# Designing a minibinder for an HxlR-family regulator

How can a small protein hold a surface where arginines and lysines lie among greasy side chains? Burying nonpolar atoms favors binding, but charged groups pulled out of water need new partners. That is the problem posed by this site on an HxlR-family transcriptional regulator from Paenibacillaceae.

Target sequence: MPAENHEEFDEFVGCNFTTSLDILVGKWKFMIIFQLMTNETMRYNELLRAIPGINKRMLTLQLKELEYHKIIHRKVFNQIPPKVEYSFTQHGKSLLPVIRVMSDWGETHAQYLVKEYGEENVGTLMNRLKNTPDNEVFNKATSN

Starting binder, 88 residues: ELFDFRRENFNFDQLDDEDFDALEEALLNDPEGRRLFRVFRQVGFDDDEVWDLVLNLILDGYGDIDAAVRKIFEDFSGSDLFRYFFSQ

Folding the sequences together gives this model.
Amino acid sequence: MPAENHEEFDEFVGCNFTTSLDILVGKWKFMIIFQLMTNETMRYNELLRAIPGINKRMLTLQLKELEYHKIIHRKVFNQIPPKVEYSFTQHGKSLLPVIRVMSDWGETHAQYLVKEYGEENVGTLMNRLKNTPDNEVFNKATSN
Amino acid sequence: ELFDFRRENFNFDQLDDEDFDALEEALLNDPEGRRLFRVFRQVGFDDDEVWDLVLNLILDGYGDIDAAVRKIFEDFSGSDLFRYFFSQ
Repeated sequence: MPAENHEEFDEFVGCNFTTSLDILVGKWKFMIIFQLMTNETMRYNELLRAIPGINKRMLTLQLKELEYHKIIHRKVFNQIPPKVEYSFTQHGKSLLPVIRVMSDWGETHAQYLVKEYGEENVGTLMNRLKNTPDNEVFNKATSN
Repeated sequence: ELFDFRRENFNFDQLDDEDFDALEEALLNDPEGRRLFRVFRQVGFDDDEVWDLVLNLILDGYGDIDAAVRKIFEDFSGSDLFRYFFSQ
């Protein structure tokens, strides 16, 4: 009898989790999805401007992956002036409850960490975002 | 030296910044590529949106930059204004 069996790992790797991760992993996909949740339809250049730090290579690749998965629809208007618009497909809208549950859990998790470690210890990232200069001080600034 | 995209060979993980820099250089060094940006700019299309058109065609498996540029001109030739600008 095999004591350990890579066949069992192959079955687990092929589970529905792996399929979901292809869509959900990566900060850029979430940022694109968030923008489209908020604005229904967006042009390519609007997405490019709305997502800090993204460049055109990354935006196009991420949009192409979401389109391949049928999460979003790309429409090209050959009018004057032309435009390219992106929006959720009907199937893509089924992802929105998942995003909300993830957001809700993230909030709960953050509150748990504050209770476990105290705000100043959890806030190496949060303190940098709220009231300290970028990346220089991890605790609350005493100069406030 | 143009990189070659094939649908059956396409892999998002294999494309890096150098691949896209090479595509950008090839497009901007191609006379028809430069004409594409010039014409679309005249009709008010943002350069980034032109890049989206080109990159989508390349990723869909259109063989090289010349083929992608020709396809874009063909797709937009139905508009009288585009047809006028493209015939210049």

The binder's fourth helix faces target helices and strands, while its phenylalanines reach a target loop containing Ile80 and Pro82. Each mutant is compared with the parent, the best design so far. All structures and binding effects are computed, and only experiments could confirm them.

## F12R, F40I, D52F

What follows when a charge and an aromatic ring change places?

Result: The mutant comes out far behind in the prediction, with no reliable pose. In the parent, binder Phe12 rests on target Leu61, and Phe40 grazes target Pro82. Binder Asp52 forms a salt bridge with target Arg74 and a hydrogen bond with Tyr86. Phenylalanine can make neither bond, though any of the edits could be responsible.

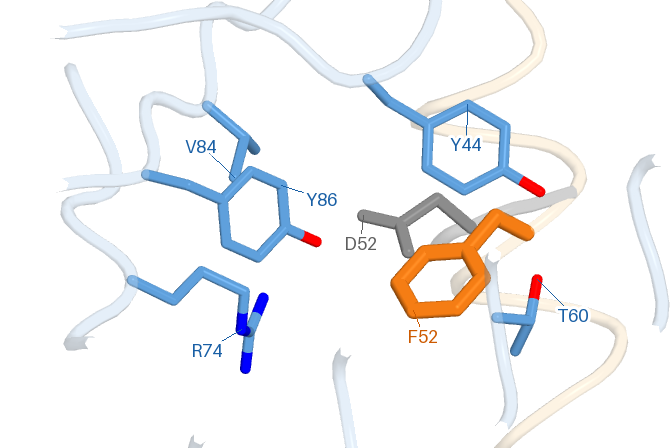
D52F near target Tyr44, Arg74 and Tyr86, with the old side chain gray, the new one orange and target residues blue. In every panel, a dashed line is a polar contact in that particular model; the text goes by what most predictions agree on, which may be fewer bonds.

## D17N, D46N, D75N, F76Q

How does the binder fare with four new amides?

Result: Predicted binding is much weaker, and no dependable complex emerges. Asparagine cannot keep binder Asp17's salt bridge to target Arg57. Glutamine also puts a polar group where binder Phe76 covers target Val76 and Pro82. Both are plausible costs.

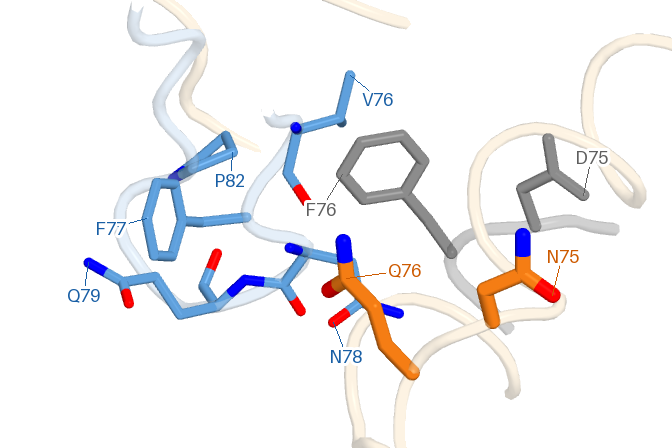
F76Q and D75N laid onto the parent's pose, near target Val76, Asn78 and Pro82.

## F20W, V43L, E49D, L59Q

What does resizing some side chains and making another polar do?

Result: Predicted affinity falls sharply, leaving the pose uncertain. Aspartate shortens binder Glu49, which pairs with target Arg43. Glutamine replaces binder Leu59's greasy contact with target Leu61 and Lys64. Lost reach or packing may matter, as may the added bulk at binder positions 20 and 43.

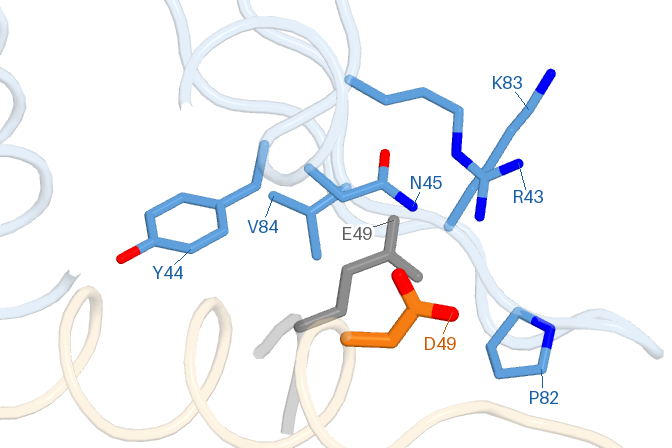
E49D laid onto the parent's pose, near target Arg43 and Asn45.

## F12A, F20L, F76L, L81I

Can aliphatic side chains stand in for aromatic ones?

Result: This mutant scores far below the parent, without a credible pose. Binder Phe12 and Phe20 cover target Leu61, while Phe76 and Leu81 lie against the target's Ile80–Pro82 loop. Smaller replacements for the rings probably leave gaps on both flanks.

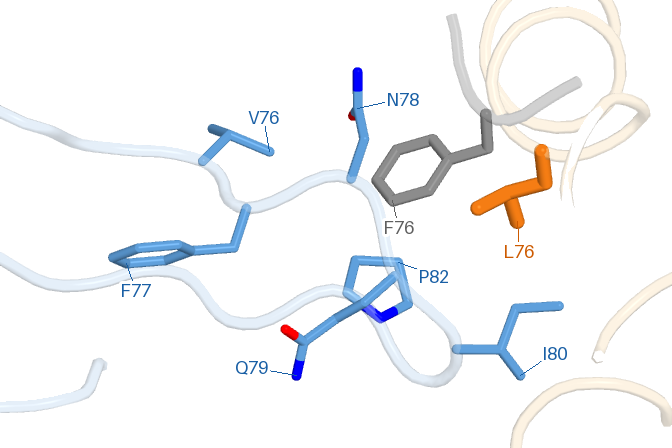
F76L near target Val76, Asn78 and Pro82.

## D13E, F45W, L53E, N56L

What happens when neighboring helix positions trade polarity?

Result: The mutant comes out ahead in the prediction and becomes the parent, with all four edits. Binder Leu53 lay on target Val76, whereas Glu53 forms a salt bridge with Arg74. Binder Leu56 gives up asparagine's hydrogen bond to target Lys64 and packs against Thr60, Lys64 and Arg74. Lysine and arginine have hydrocarbon stems, which may explain why leucine suits this spot.

Binder Trp45 keeps target Pro82 but leaves Lys83, and Glu13 has no lasting contact. Elsewhere, binder Asp52 gains a hydrogen bond to target Thr60, and Phe20 leaves target Leu61. No single edit can claim the gain.

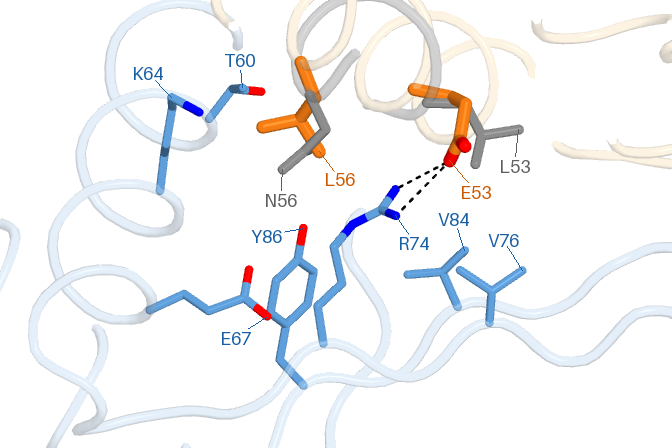
N56L and L53E near target Thr60, Lys64 and Arg74.

## F20M, E49D, D60S

What comes of a flexible chain, a shorter acid and a small hydroxyl?

Result: Predicted binding is far weaker, with no settled pose. Serine removes binder Asp60's salt bridge to target Lys64, and Asp49 may fall short of target Arg43. Methionine also lacks the flat face that binder Phe20 lays on target Lys56 and Arg57.

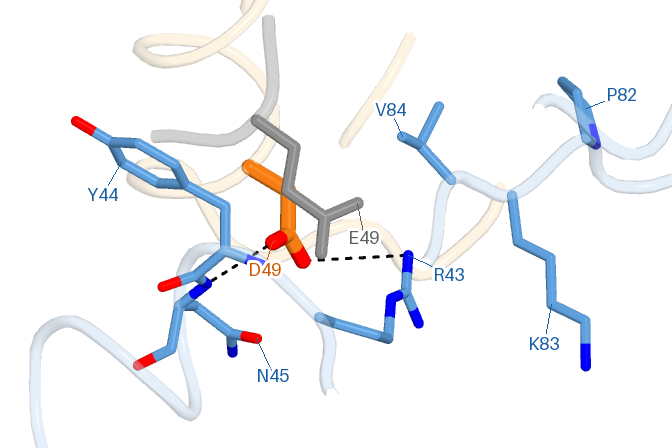
E49D near target Arg43 and Asn45.

## E13L, L56Q, D60Q, D80I

How do two glutamines and two new hydrophobic residues perform?

Result: The mutant falls well behind in the prediction, and its placement is unreliable. Binder positions 13 and 80 have no steady target contact in the parent. Suspicion therefore falls on the glutamines, which replace the nonpolar packing of binder Leu56 and the charge of Asp60, both at target Lys64.

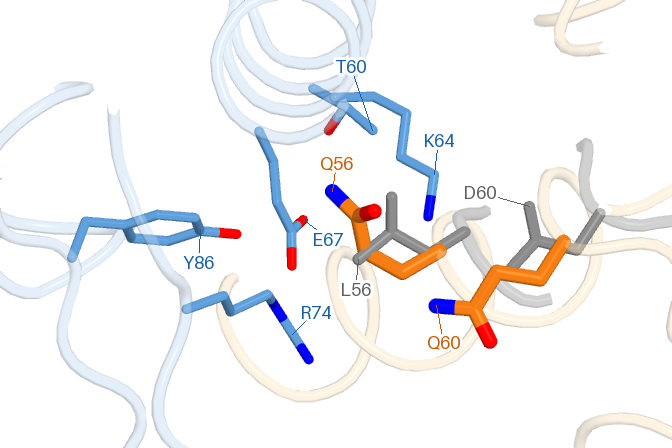
L56Q and D60Q near target Thr60, Lys64 and Arg74.

## D16Y, D60I, D75P

What if three aspartates lose their charge?

Result: Predicted affinity drops steeply, and no convincing pose remains. Isoleucine cannot pair with target Lys64 as binder Asp60 does. Binder Asp16 and Asp75 only brush the target, but proline could distort the fifth helix.

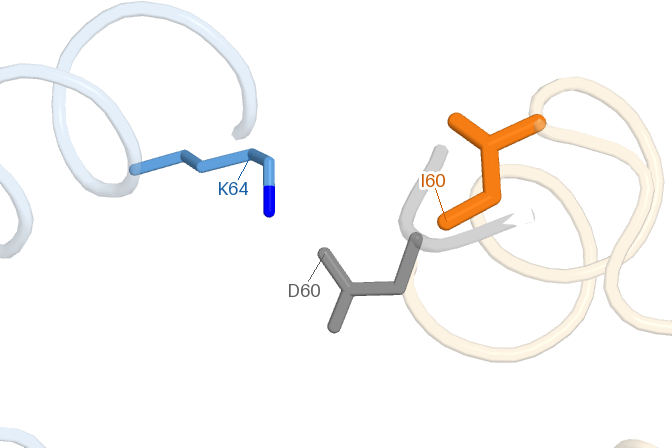
D60I laid onto the parent's pose, near target Lys64.

## F12L, V43R, D52Q

What is the effect of a leucine, an arginine and a longer amide?

Result: The mutant scores far below the parent. Binder Gln52 keeps target Tyr44 and Tyr86 but loses the bonds to Thr60 and Arg74, and binder Leu56 slips off target Lys64. Binder Leu12 gains packing on target Leu61 and a backbone hydrogen bond to Arg57, while Arg43 only grazes target Pro81 and Pro82. Glutamine may be too long here, although the new positive charge could also hurt.

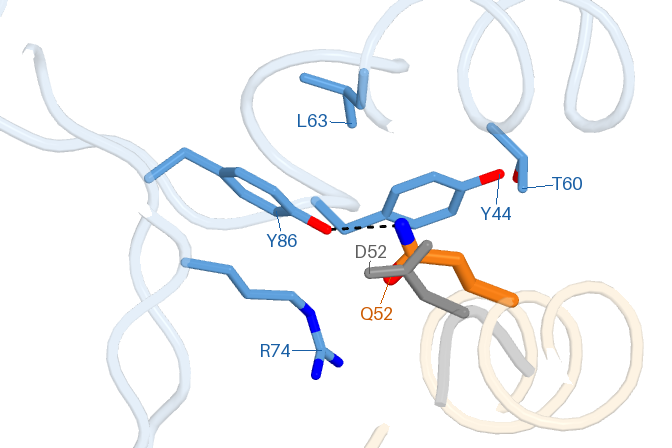
D52Q near target Tyr44, Thr60, Arg74 and Tyr86.

## E53D, L56A, Y84L

Will smaller side chains serve?

Result: Predicted binding weakens greatly, with no trustworthy pose. Aspartate may not reach target Arg74 as binder Glu53 does, and alanine removes most of binder Leu56's packing surface. Binder Tyr84 has no stable target contact in this parent.

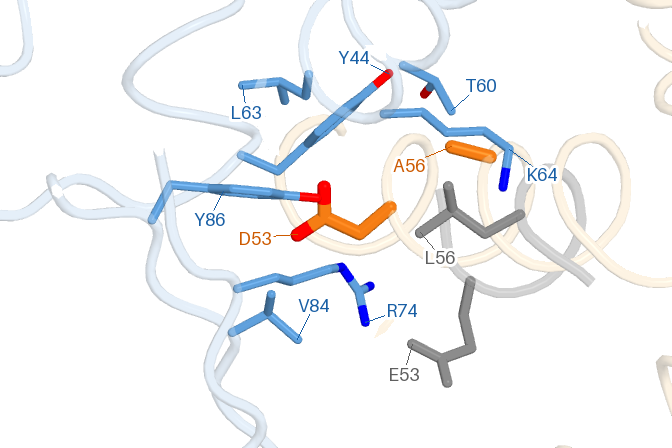
L56A and E53D laid onto the parent's pose, near target Thr60, Lys64 and Arg74.

## F20W

What does a larger ring do on its own?

Result: Predicted affinity falls. Binder Phe20 packs against target Lys56 and Arg57, whereas tryptophan keeps only Arg57. The bigger ring apparently fits these stems less well.

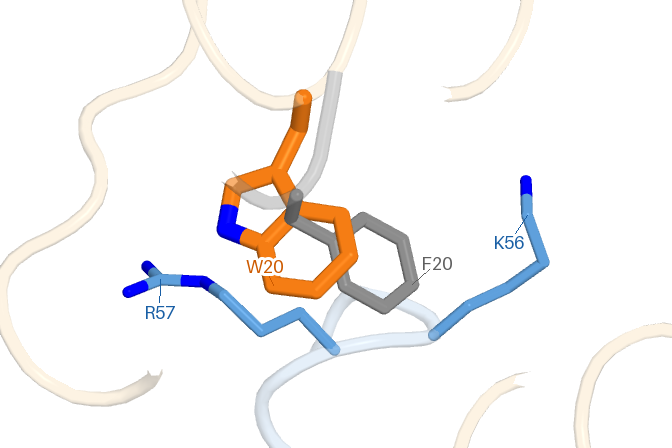
F20W near target Lys56 and Arg57.

## E49H

Can histidine take glutamate's place?

Result: The mutant lands far behind in the prediction and has no reliable pose. Binder Glu49 both packs on and pairs with target Arg43, and histidine offers no negative charge. This lone edit suggests that the pairing is an important anchor.

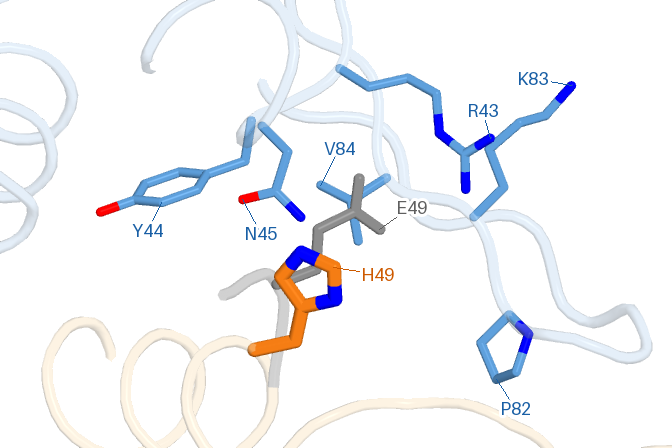
E49H near target Arg43 and Asn45.

## D17E, E49A, L55P

How do a longer acid, an alanine and a proline combine?

Result: Predicted binding is much weaker, and the pose is unresolved. Alanine removes the partner of target Arg43. Proline probably disrupts the fourth helix where binder Leu55 meets target Thr60. These changes obscure any effect of lengthening binder Asp17, the partner of target Arg57.

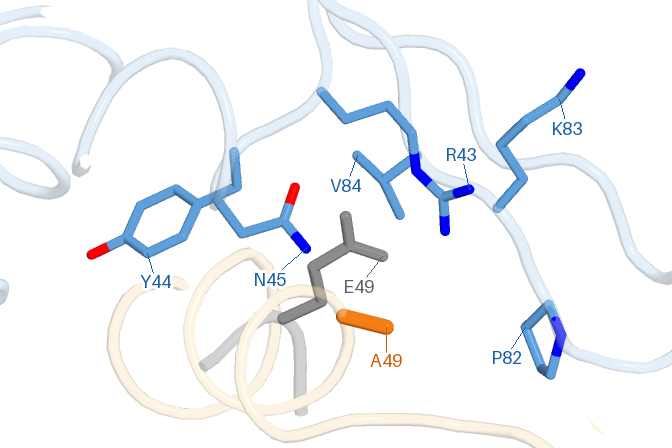
E49A laid onto the parent's pose, near target Arg43 and Asn45.

## D52N

What happens when an acid becomes an amide of the same size?

Result: Predicted affinity rises, and Asn52 is carried into the new parent. It loses the salt bridge to target Arg74 but keeps the packing on Tyr44 and the hydrogen bonds to Thr60 and Tyr86. With binder Glu53 already serving that arginine, a neutral group may be cheaper to bury. A short polar side chain seems to fit, consistent with the setbacks of the mutants carrying phenylalanine or glutamine here.

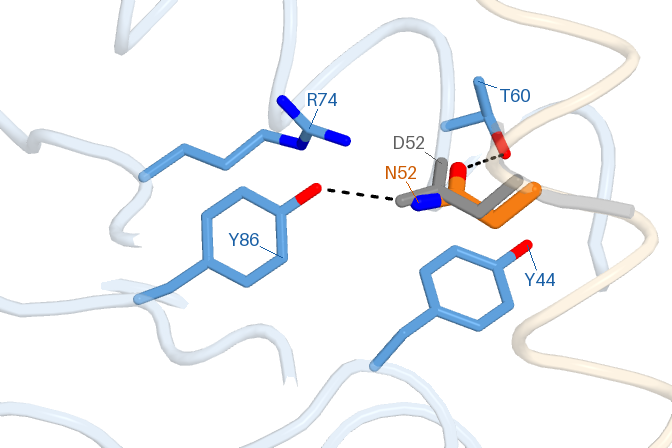
D52N near target Tyr44, Thr60, Arg74 and Tyr86.

## F10V, L15Y, E49F

What does redistributing the aromatic rings do?

Result: This mutant scores far below the parent, with no dependable pose. Phenylalanine cannot reproduce binder Glu49's salt bridge to target Arg43 or its hydrogen bond to Asn45. Tyrosine might also crowd the place where binder Leu15 meets target Arg57 and Leu61.

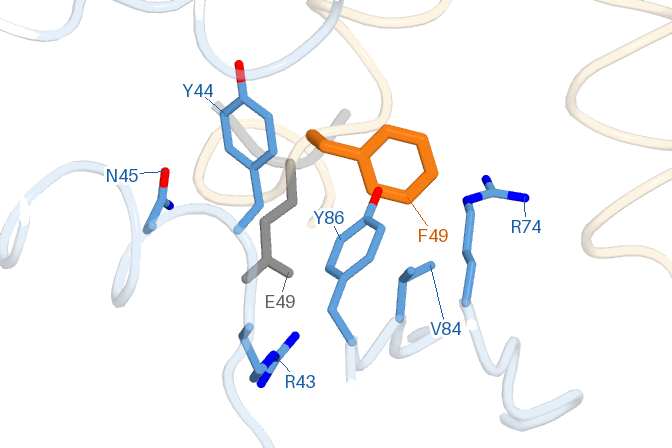
E49F near target Arg43 and Asn45.

## W45R, W51Y, L81T

How does the binder respond to more polar side chains?

Result: Predicted affinity falls a long way, and the pose becomes uncertain. Binder Trp45 covers target Pro82, Trp51 lies on target Lys56, and Leu81 meets target Ile80. Each replacement offers less nonpolar surface, and the new arginine may be repelled by nearby target Arg43 and Lys83.

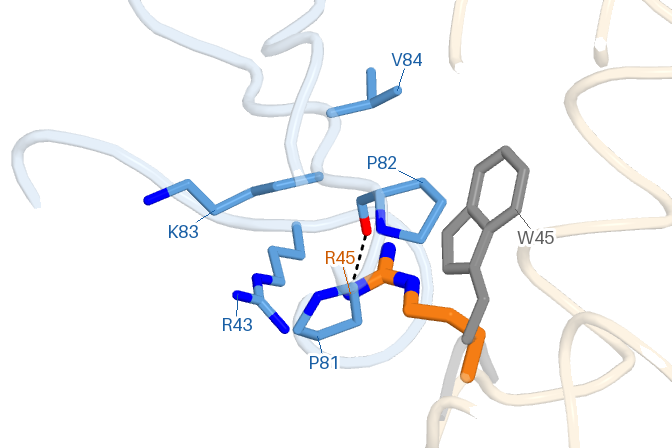
W45R near target Arg43, Pro82 and Lys83.

## D16S, L59I, S77G

What do two smaller residues and a leucine isomer change?

Result: Predicted binding is stronger, and all three edits are kept. Binder Ile59 packs on target Lys64 as leucine did, Ser16 still only brushes target Arg57, and position 77 remains without a steady contact. Binder Val43 gains packing on target Pro81, while Asp46 loses a salt bridge to target Arg49. These contacts do not clearly explain the gain.

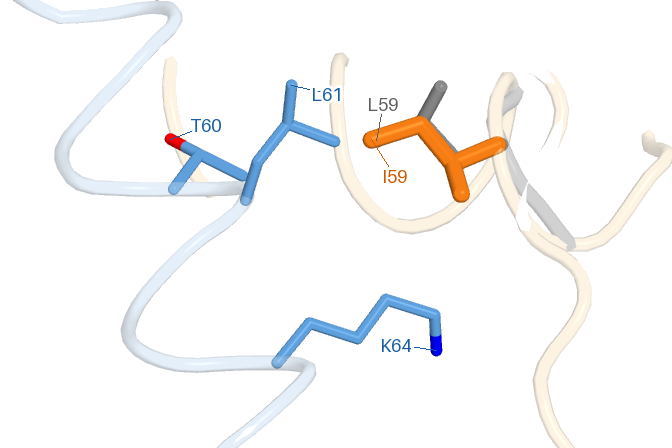
L59I near target Thr60, Leu61 and Lys64.

## The final design

The best design carries D13E, D16S, F45W, D52N, L53E, N56L, L59I and S77G. It comes out far ahead of the start in the prediction, with a confidently modelled interface.

Final sequence: ELFDFRRENFNFEQLSDEDFDALEEALLNDPEGRRLFRVFRQVGWDDDEVWNEVLLLIIDGYGDIDAAVRKIFEDFGGSDLFRYFFSQ

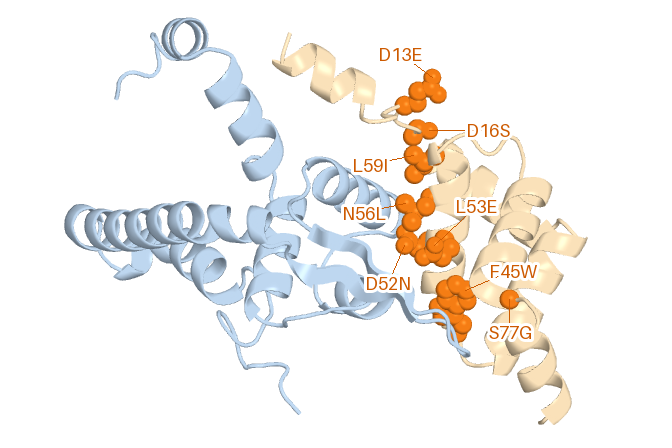
The final complex, with the target pale blue, the binder pale orange and side chains that differ from the start as orange spheres.

## What this target wants

The predictions favor acids that reach the target's basic residues: binder Glu49 for Arg43, Glu53 for Arg74, Asp60 for Lys64 and Asp17 for Arg57. Binder Glu24 and Asp48 also pair with target Lys56. At binder position 52, they favor a short, neutral amide bonding to target Thr60 and Tyr86.

Nonpolar packing completes the modelled interface. Binder Leu55, Leu56 and Ile59 cover target Thr60 and Lys64, while Phe20 and Trp51 lie on target Arg57 and Lys56. Binder Val43, Trp45, Phe76 and Leu81 hold the target's Ile80–Pro82 loop.

The clearest things to avoid, each tested alone, are histidine in place of binder Glu49 and tryptophan in place of Phe20. Less certainly, because the edits came in groups, the predictions disfavor shortening Glu49 or Glu53, neutralizing Asp60, enlarging position 52, putting proline in helices, and making the packing residues smaller or polar.